Side-chain replacements in a nanobody directed at the toxin RelE

The site on the addiction module toxin RelE from Tannerella sp. oral taxon 808 posed a problem of mixed chemistry. Its nonpolar side chains lay among arginine, lysine and aspartate residues, whose charges are costly to remove from water.

Target sequence: MKKLRFSTKARKDLKRYRNQPERMRRLFAVIDVLLKDERLPEAFKMHGLSGRYTGCLECHVENDFLLIWRDEEENCLYVLRVGTHSELFGS

Starting nanobody: QVQLQESGGGLVQAGGSLRLSCAASGRTDSIHIMGWFRQAPGKEREFVATILLQVGITYYTDSVKGRFTISRDNAKNTVYLQMNSLKPDDTAVYYCAARGLGAGSYSLPGEYAYWGQGTQVTVSS

Structure prediction before any mutation:
């Protein structure tokens, strides 16, 4: 089982959604699958990212609720960002 | 293979305060969520509060909001329940519970894999 870490931005992202417990439960269920090195169902649309996120993976916890992470050394899952497409890629 | 030990229960007058502690030991690396439940005589075990250990996000049942605060000390593998403005209706056995991540509701006792033995809280008028 991998170790779990969150970036500073991911922690702030999560606090934005703290009053949405159903979304939080779905998110942490996906993280649980990733910590166990299990395959996500295809509905989650897991894929690699490019550009400034080269080496990171993304999946759709919901249609517009995204999880971005990368695998790090020492068997660690490092969560970078959580949020809507606009929050993570907009501005 | 996780053991939970509660402490801090007792007898207190209405309006008083108590602080419960729950220390986790054993294979705690799989524990990501801890919470408190309570059971009064003749009633089902009910949700009180939960905390997501790594991020510190908390949830409470409505009847304790503003009076109870759940907190954690991850270095000690311990969670606390600060109980202020206690009422006779808060009288119950308080149980610490722990679980891993997953889709189940944080407020459902059946979603928690590990349980303490319970500590009695009695609030007299």
């Amino acid at each position: 089982m991998k170790k779990l870490r969150f970036s500073t931005k991911a922690r702030k992202d999560l606090k934005r959604y703290r009053n949405q417990p159903e979304r939080m439960r779905r998110l942490f269920a996906v993280i649980d699958v990733l910590l166990k090195d299990e395959r996500l169902p295809e509905a989650f649309k897991m894929h690699g990212l490019s550009g400034r996120y080269t080496g990171c993976l993304e999946c759709h916890v919901e249609n517009d609720f995204l999880l971005i992470w990368r695998d790090e050394e020492e068997n660690c899952l490092y969560v970078l960002r959580v949020g809507t497409h606009s929050e993570l890629f907009g501005s | 293979q996780v053991q939970l030990q509660e402490s801090g229960g007792g007898l207190v007058q209405a309006g008083g305060s108590l602080r419960l502690s729950c220390a986790a030991s054993g294979r705690t690396d799989s524990i990501h969520i801890m919470g408190w439940f309570r059971q009064a005589p003749g009633k089902e075990r009910e949700f009180v509060a939960t905390i997501l250990l790594q991020v510190g996000i908390t949830y409470y049942t409505d009847s304790v909001k503003g009076r109870f605060t759940i907190s954690r000390d991850n270095a000690k593998n311990t969670v606390y329940l600060q109980m202020n403005s206690l009422k006779p209706d808060d009288t119950a056995v308080y149980y610490c519970a722990a679980r891993g991540l997953g889709a189940g509701s944080y407020s459902l006792p059946g979603e928690y894999a590990y349980w303490g033995q319970g500590t009695q809280v009695t609030v007299s008028s």

All structures and outcomes were model predictions, and experiments might show otherwise. Residues were numbered sequentially along each chain, not by an antibody scheme.

In the starting model, the binder's CDR2 loop lay against target L4, F6, R11, L14, R18, P21 and F28. CDR3 met target R25, F28, I31 and D32, while H32 in CDR1 rested on target L4. Each mutant was built on the best design so far.

(1) The L52G/S105A mutant was predicted to bind far worse than the starting design. In CDR2, L52 had rested on target F28, whereas S105 in CDR3 had only grazed target R25. The mutant could not be placed reliably. Loss of nonpolar cover for the aromatic ring was a plausible cause, although the replacements were not separated.

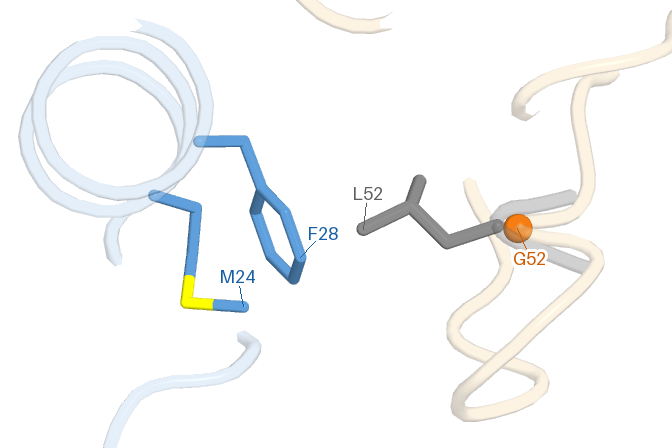
L52G overlaid on the earlier pose near target M24 and F28, with the old side chain gray, the new one orange and target residues blue. These views use one predicted model apiece and draw its polar contacts as dashes; a bond that most other predictions lack is treated as absent in the text.

(2) According to the structural model, A103D with G104E greatly decreased binding. In CDR3, the backbone of A103 had hydrogen-bonded to target R25, which G104 had brushed. Acidic side chains might seem suited to an arginine, but no dependable complex emerged, perhaps because this stretch of loop needed small residues.

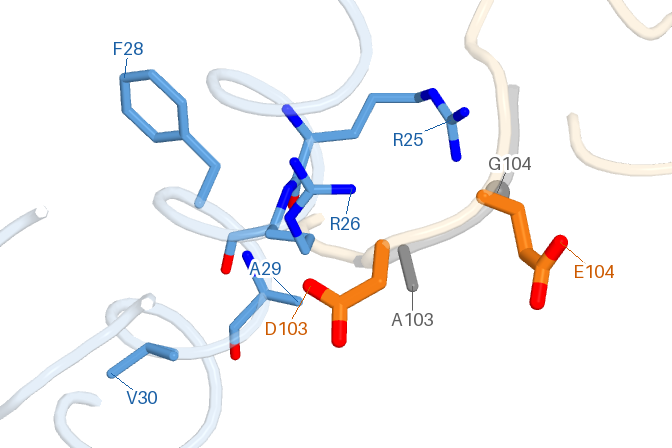
A103D and G104E overlaid on the earlier pose near target R25, R26, F28 and A29.

(3) For L101W with G104K, both in CDR3, the prediction was sharply reduced binding. Binder L101 had fitted against target F28, I31 and D32, and the new contacts were uncertain. Tryptophan may have been too bulky, or lysine may have been repelled by target R25.

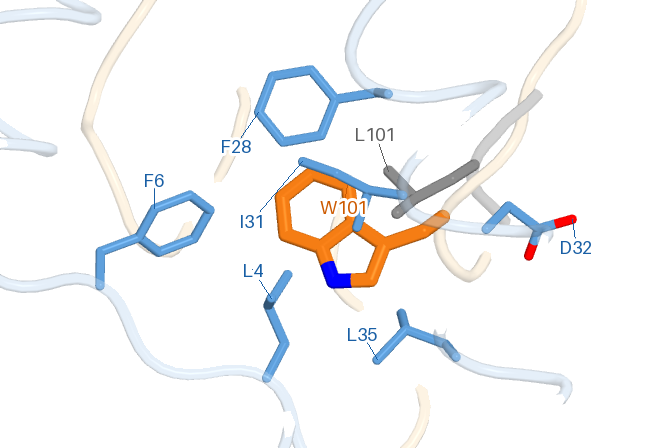
L101W among target L4, F28, I31, D32 and L35.

(4) The I57R/S105G mutant looked like a much poorer binder in the model. I57 in CDR2 had lain against target L14 and R18, while S105 had made little contact. No trustworthy arrangement was found. Placing a positive charge beside target R18 was one possible cause, and a looser CDR3 another.

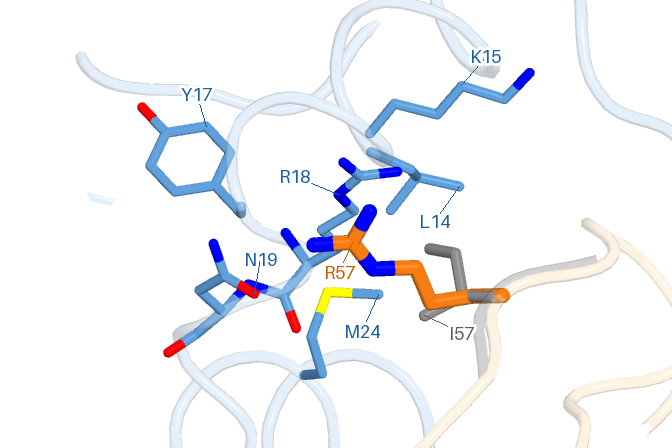
I57R overlaid on the earlier pose near target L14, K15 and R18.

(5) According to the model, L52I with V55L increased binding, and both CDR2 replacements were carried forward. I52 kept the contact with target F28. V55 had touched target F6 and L14, and the longer L55 also reached R11 and F28. Nearby, binder I57 gained target K15, and binder Y59 lost target P21. Fuller occupation of the nonpolar patch probably helped, though neither replacement could be credited alone.

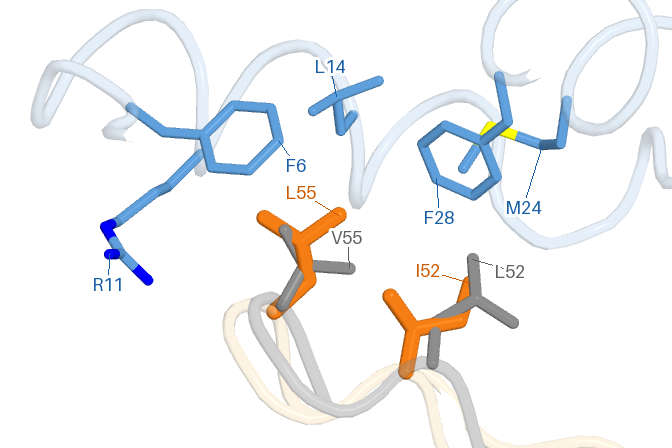
V55L and L52I with target F6, R11, L14 and F28.

(6) For A103G with Y106L in CDR3, the prediction was enhanced binding, and this mutant became the best design so far. Position 103 lost its backbone hydrogen bond to target R25 and now only skimmed it. Y106 had leaned on the same arginine, whereas L106 had no lasting contact. Elsewhere, the backbone of binder T58 gained a hydrogen bond to target R18, binder Q54 lost one to the backbone of target L4, and binder L101 left target D32. These changes, mostly losses, did not readily explain the gain.

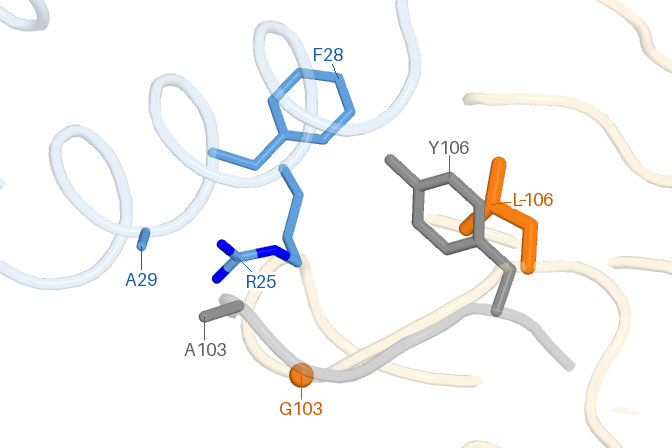
A103G and Y106L with target R25, F28 and A29.

(7) The I52T/L101F mutant was predicted to be a far weaker binder than the best design so far. Both original residues had touched target F28, with L101 also reaching target I31. The mutant's placement was uncertain. Threonine may have been too small and polar beside the ring, or phenylalanine too broad.

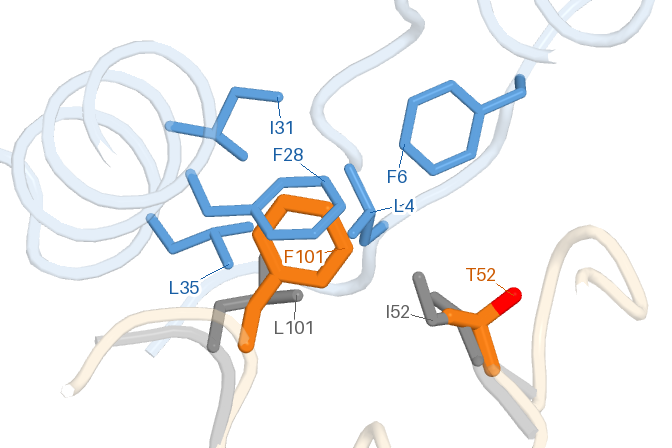
L101F and I52T overlaid on the earlier pose near target F28, I31 and L35.

(8) In the model, L55W with G103Q strongly decreased binding. Binder L55 had nestled among target F6, R11, L14 and F28, and binder G103 had sat beside target R25. Both replacements added bulk, so crowding was a reasonable inference, but there was no reliable structure to confirm it.

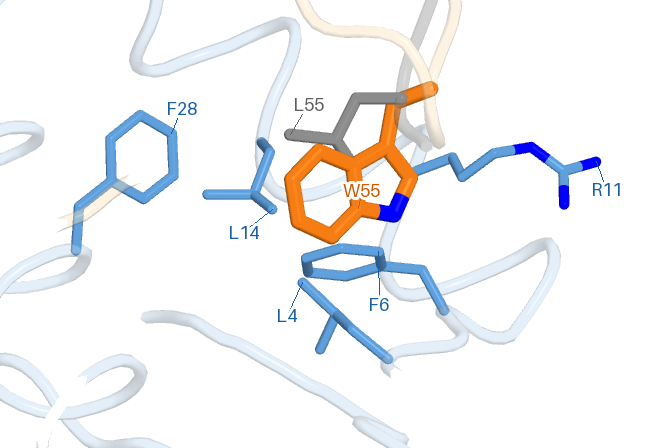
L55W overlaid on the earlier pose near target F6, R11, L14 and F28.

(9) For S30I with G102A, the computed result was enhanced binding, and both were retained. In CDR1, I30 settled against target M1, which serine had scarcely reached. In CDR3, A102 likewise turned a glancing contact with target D32 into packing. Added hydrocarbon appeared to extend the interface at both places, although their separate contributions were unknown.

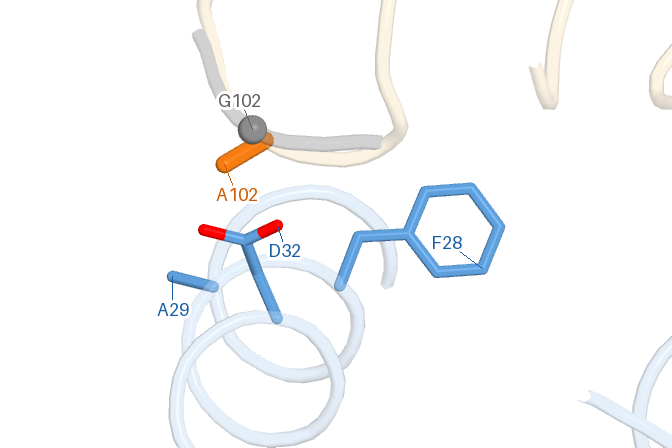
G102A with target F28, A29 and D32.

(10) The Q54F/A102L mutant was expected to bind much worse than the best design so far. Q54 in CDR2 had lain across the target strand residues L4 and F6, and binder A102 against target D32. Phenylalanine seemed chemically suited to that strand, yet no credible complex resulted. Either larger side chain may have exceeded the available room.

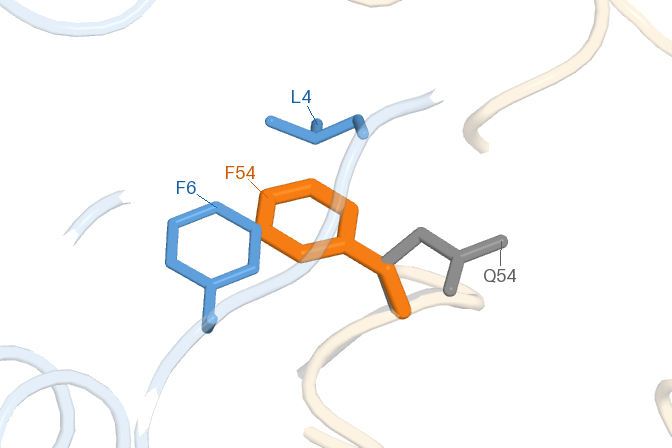
Q54F overlaid on the earlier pose near target L4 and F6.

(11) According to the model, I57D with G103Y greatly decreased binding. Binder I57 had contacted target L14, K15 and R18, and the mutant's contacts could not be assigned. Despite the basic neighbours, aspartate may have been a poor substitute for packing against their hydrocarbon stems. Tyrosine may also have crowded the loop near target R25.

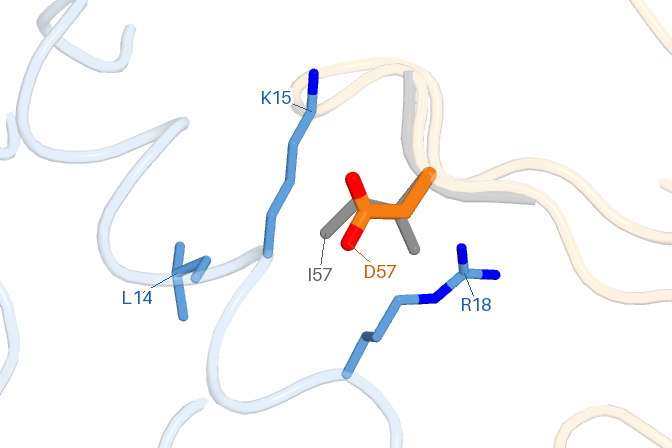
I57D overlaid on the earlier pose near target L14, K15 and R18.

(12) For I52L with Y59G, the prediction was severely reduced binding. Y59 in CDR2 had rested on target R18 and hydrogen-bonded to its backbone, roles that need a side chain. No convincing binding mode remained. Because leucine at binder position 52 had contacted target F28 in the starting design, the missing tyrosine was the likelier cause.

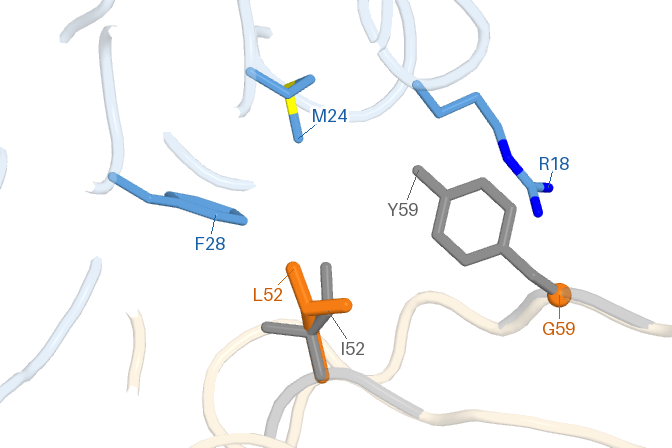
I52L and Y59G overlaid on the earlier pose near target R18, M24 and F28.

(13) The L55S/L101F mutant was modelled as a far poorer binder, with no settled position on the target. Serine probably could not fill the space that L55 had occupied among target F6, R11, L14 and F28. Phenylalanine, as in mutant 7, may also have fitted badly against target F28 and I31.

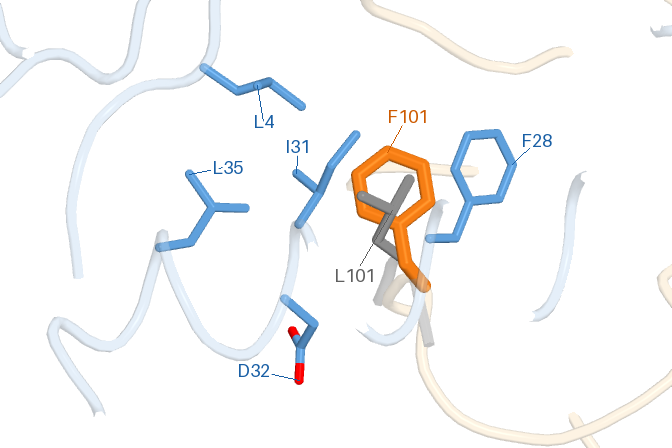
L101F overlaid on the earlier pose near target F28, I31, D32 and L35.

(14) The model indicated that I30A with I57N decreased binding by a wide margin. The new contacts were unresolved. Alanine offered less surface to target M1, and asparagine put a polar group beside target L14. Together with the arginine and aspartate mutants, this was consistent with a nonpolar preference at binder position 57.

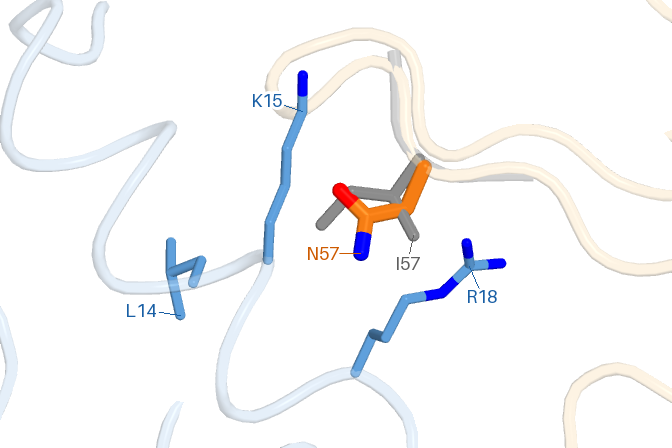
I57N overlaid on the earlier pose near target L14, K15 and R18.

(15) For I30L with L101A, the computed outcome was a large loss of binding, without a dependable structure. The replacement beside target M1 was conservative, whereas alanine removed most of the side chain that had met target F28 and I31. That truncation seemed the more probable cause.

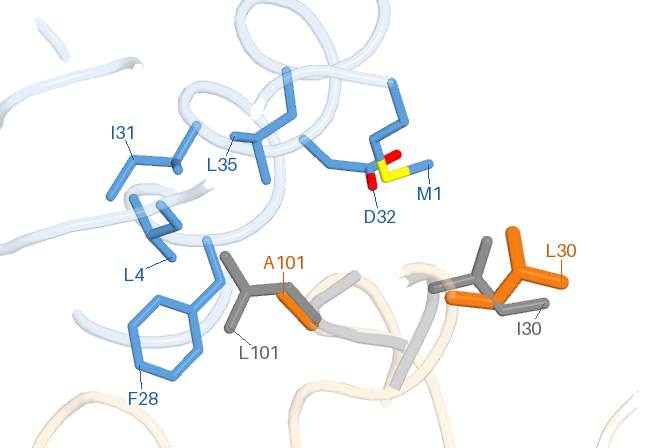
L101A and I30L overlaid on the earlier pose near target M1, F28 and I31.

(16) The Y59K/L101D mutant was predicted to bind far more weakly and could not be positioned with confidence. Lysine replaced the ring beside target R18 with a like charge. Aspartate brought a negative charge to target F28 and I31, close to the acidic D32. Either mismatch might have sufficed.

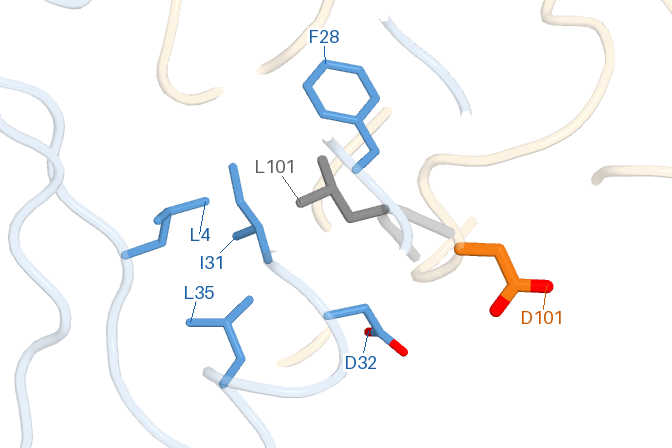
L101D overlaid on the earlier pose near target F28, I31 and D32.

(17) According to the model, L55R with Y59M sharply decreased binding and left the geometry in doubt. Arginine would have carried charge into a largely nonpolar patch next to target R11. Methionine lacked the ring and hydroxyl with which tyrosine had presumably engaged target R18.

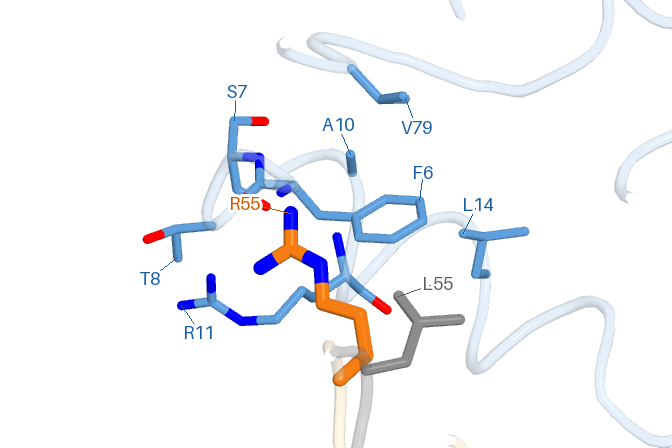
L55R overlaid on the earlier pose near target F6, R11 and L14.

The best design overall was mutant 9, which carried S30I, L52I, V55L, G102A, A103G and Y106L. It was predicted to bind far better than the starting nanobody, and its interface was modelled with confidence.

Final sequence: QVQLQESGGGLVQAGGSLRLSCAASGRTDIIHIMGWFRQAPGKEREFVATIILQLGITYYTDSVKGRFTISRDNAKNTVYLQMNSLKPDDTAVYYCAARGLAGGSLSLPGEYAYWGQGTQVTVSS

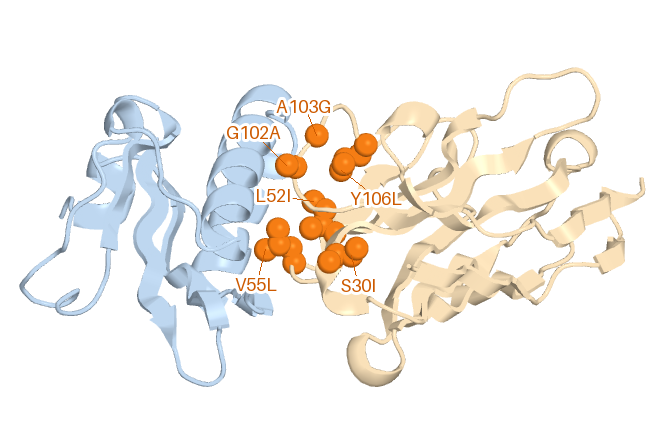
The final complex, with the target pale blue, the binder pale orange and side chains that differ from the start as orange spheres.

The predictions favored a core of medium-sized aliphatic binder residues: I52 and L101 against target F28, L55 among target F6, R11, L14 and F28, and I57 along target L14, K15 and R18. Around that core, they favored binder Y59 and the T58 backbone hydrogen-bonding to target R18, binder H32 and Q54 on the target strand, and binder I30 on target M1, with small residues at binder positions 102 and 103. They disfavored shrinking the core residues, making them aromatic, polar or charged, replacing Y59, and adding bulk at positions 54 and 102 to 104, even where opposite charges seemed likely to pair. Because every mutant carried two replacements, each single-position preference remained an inference.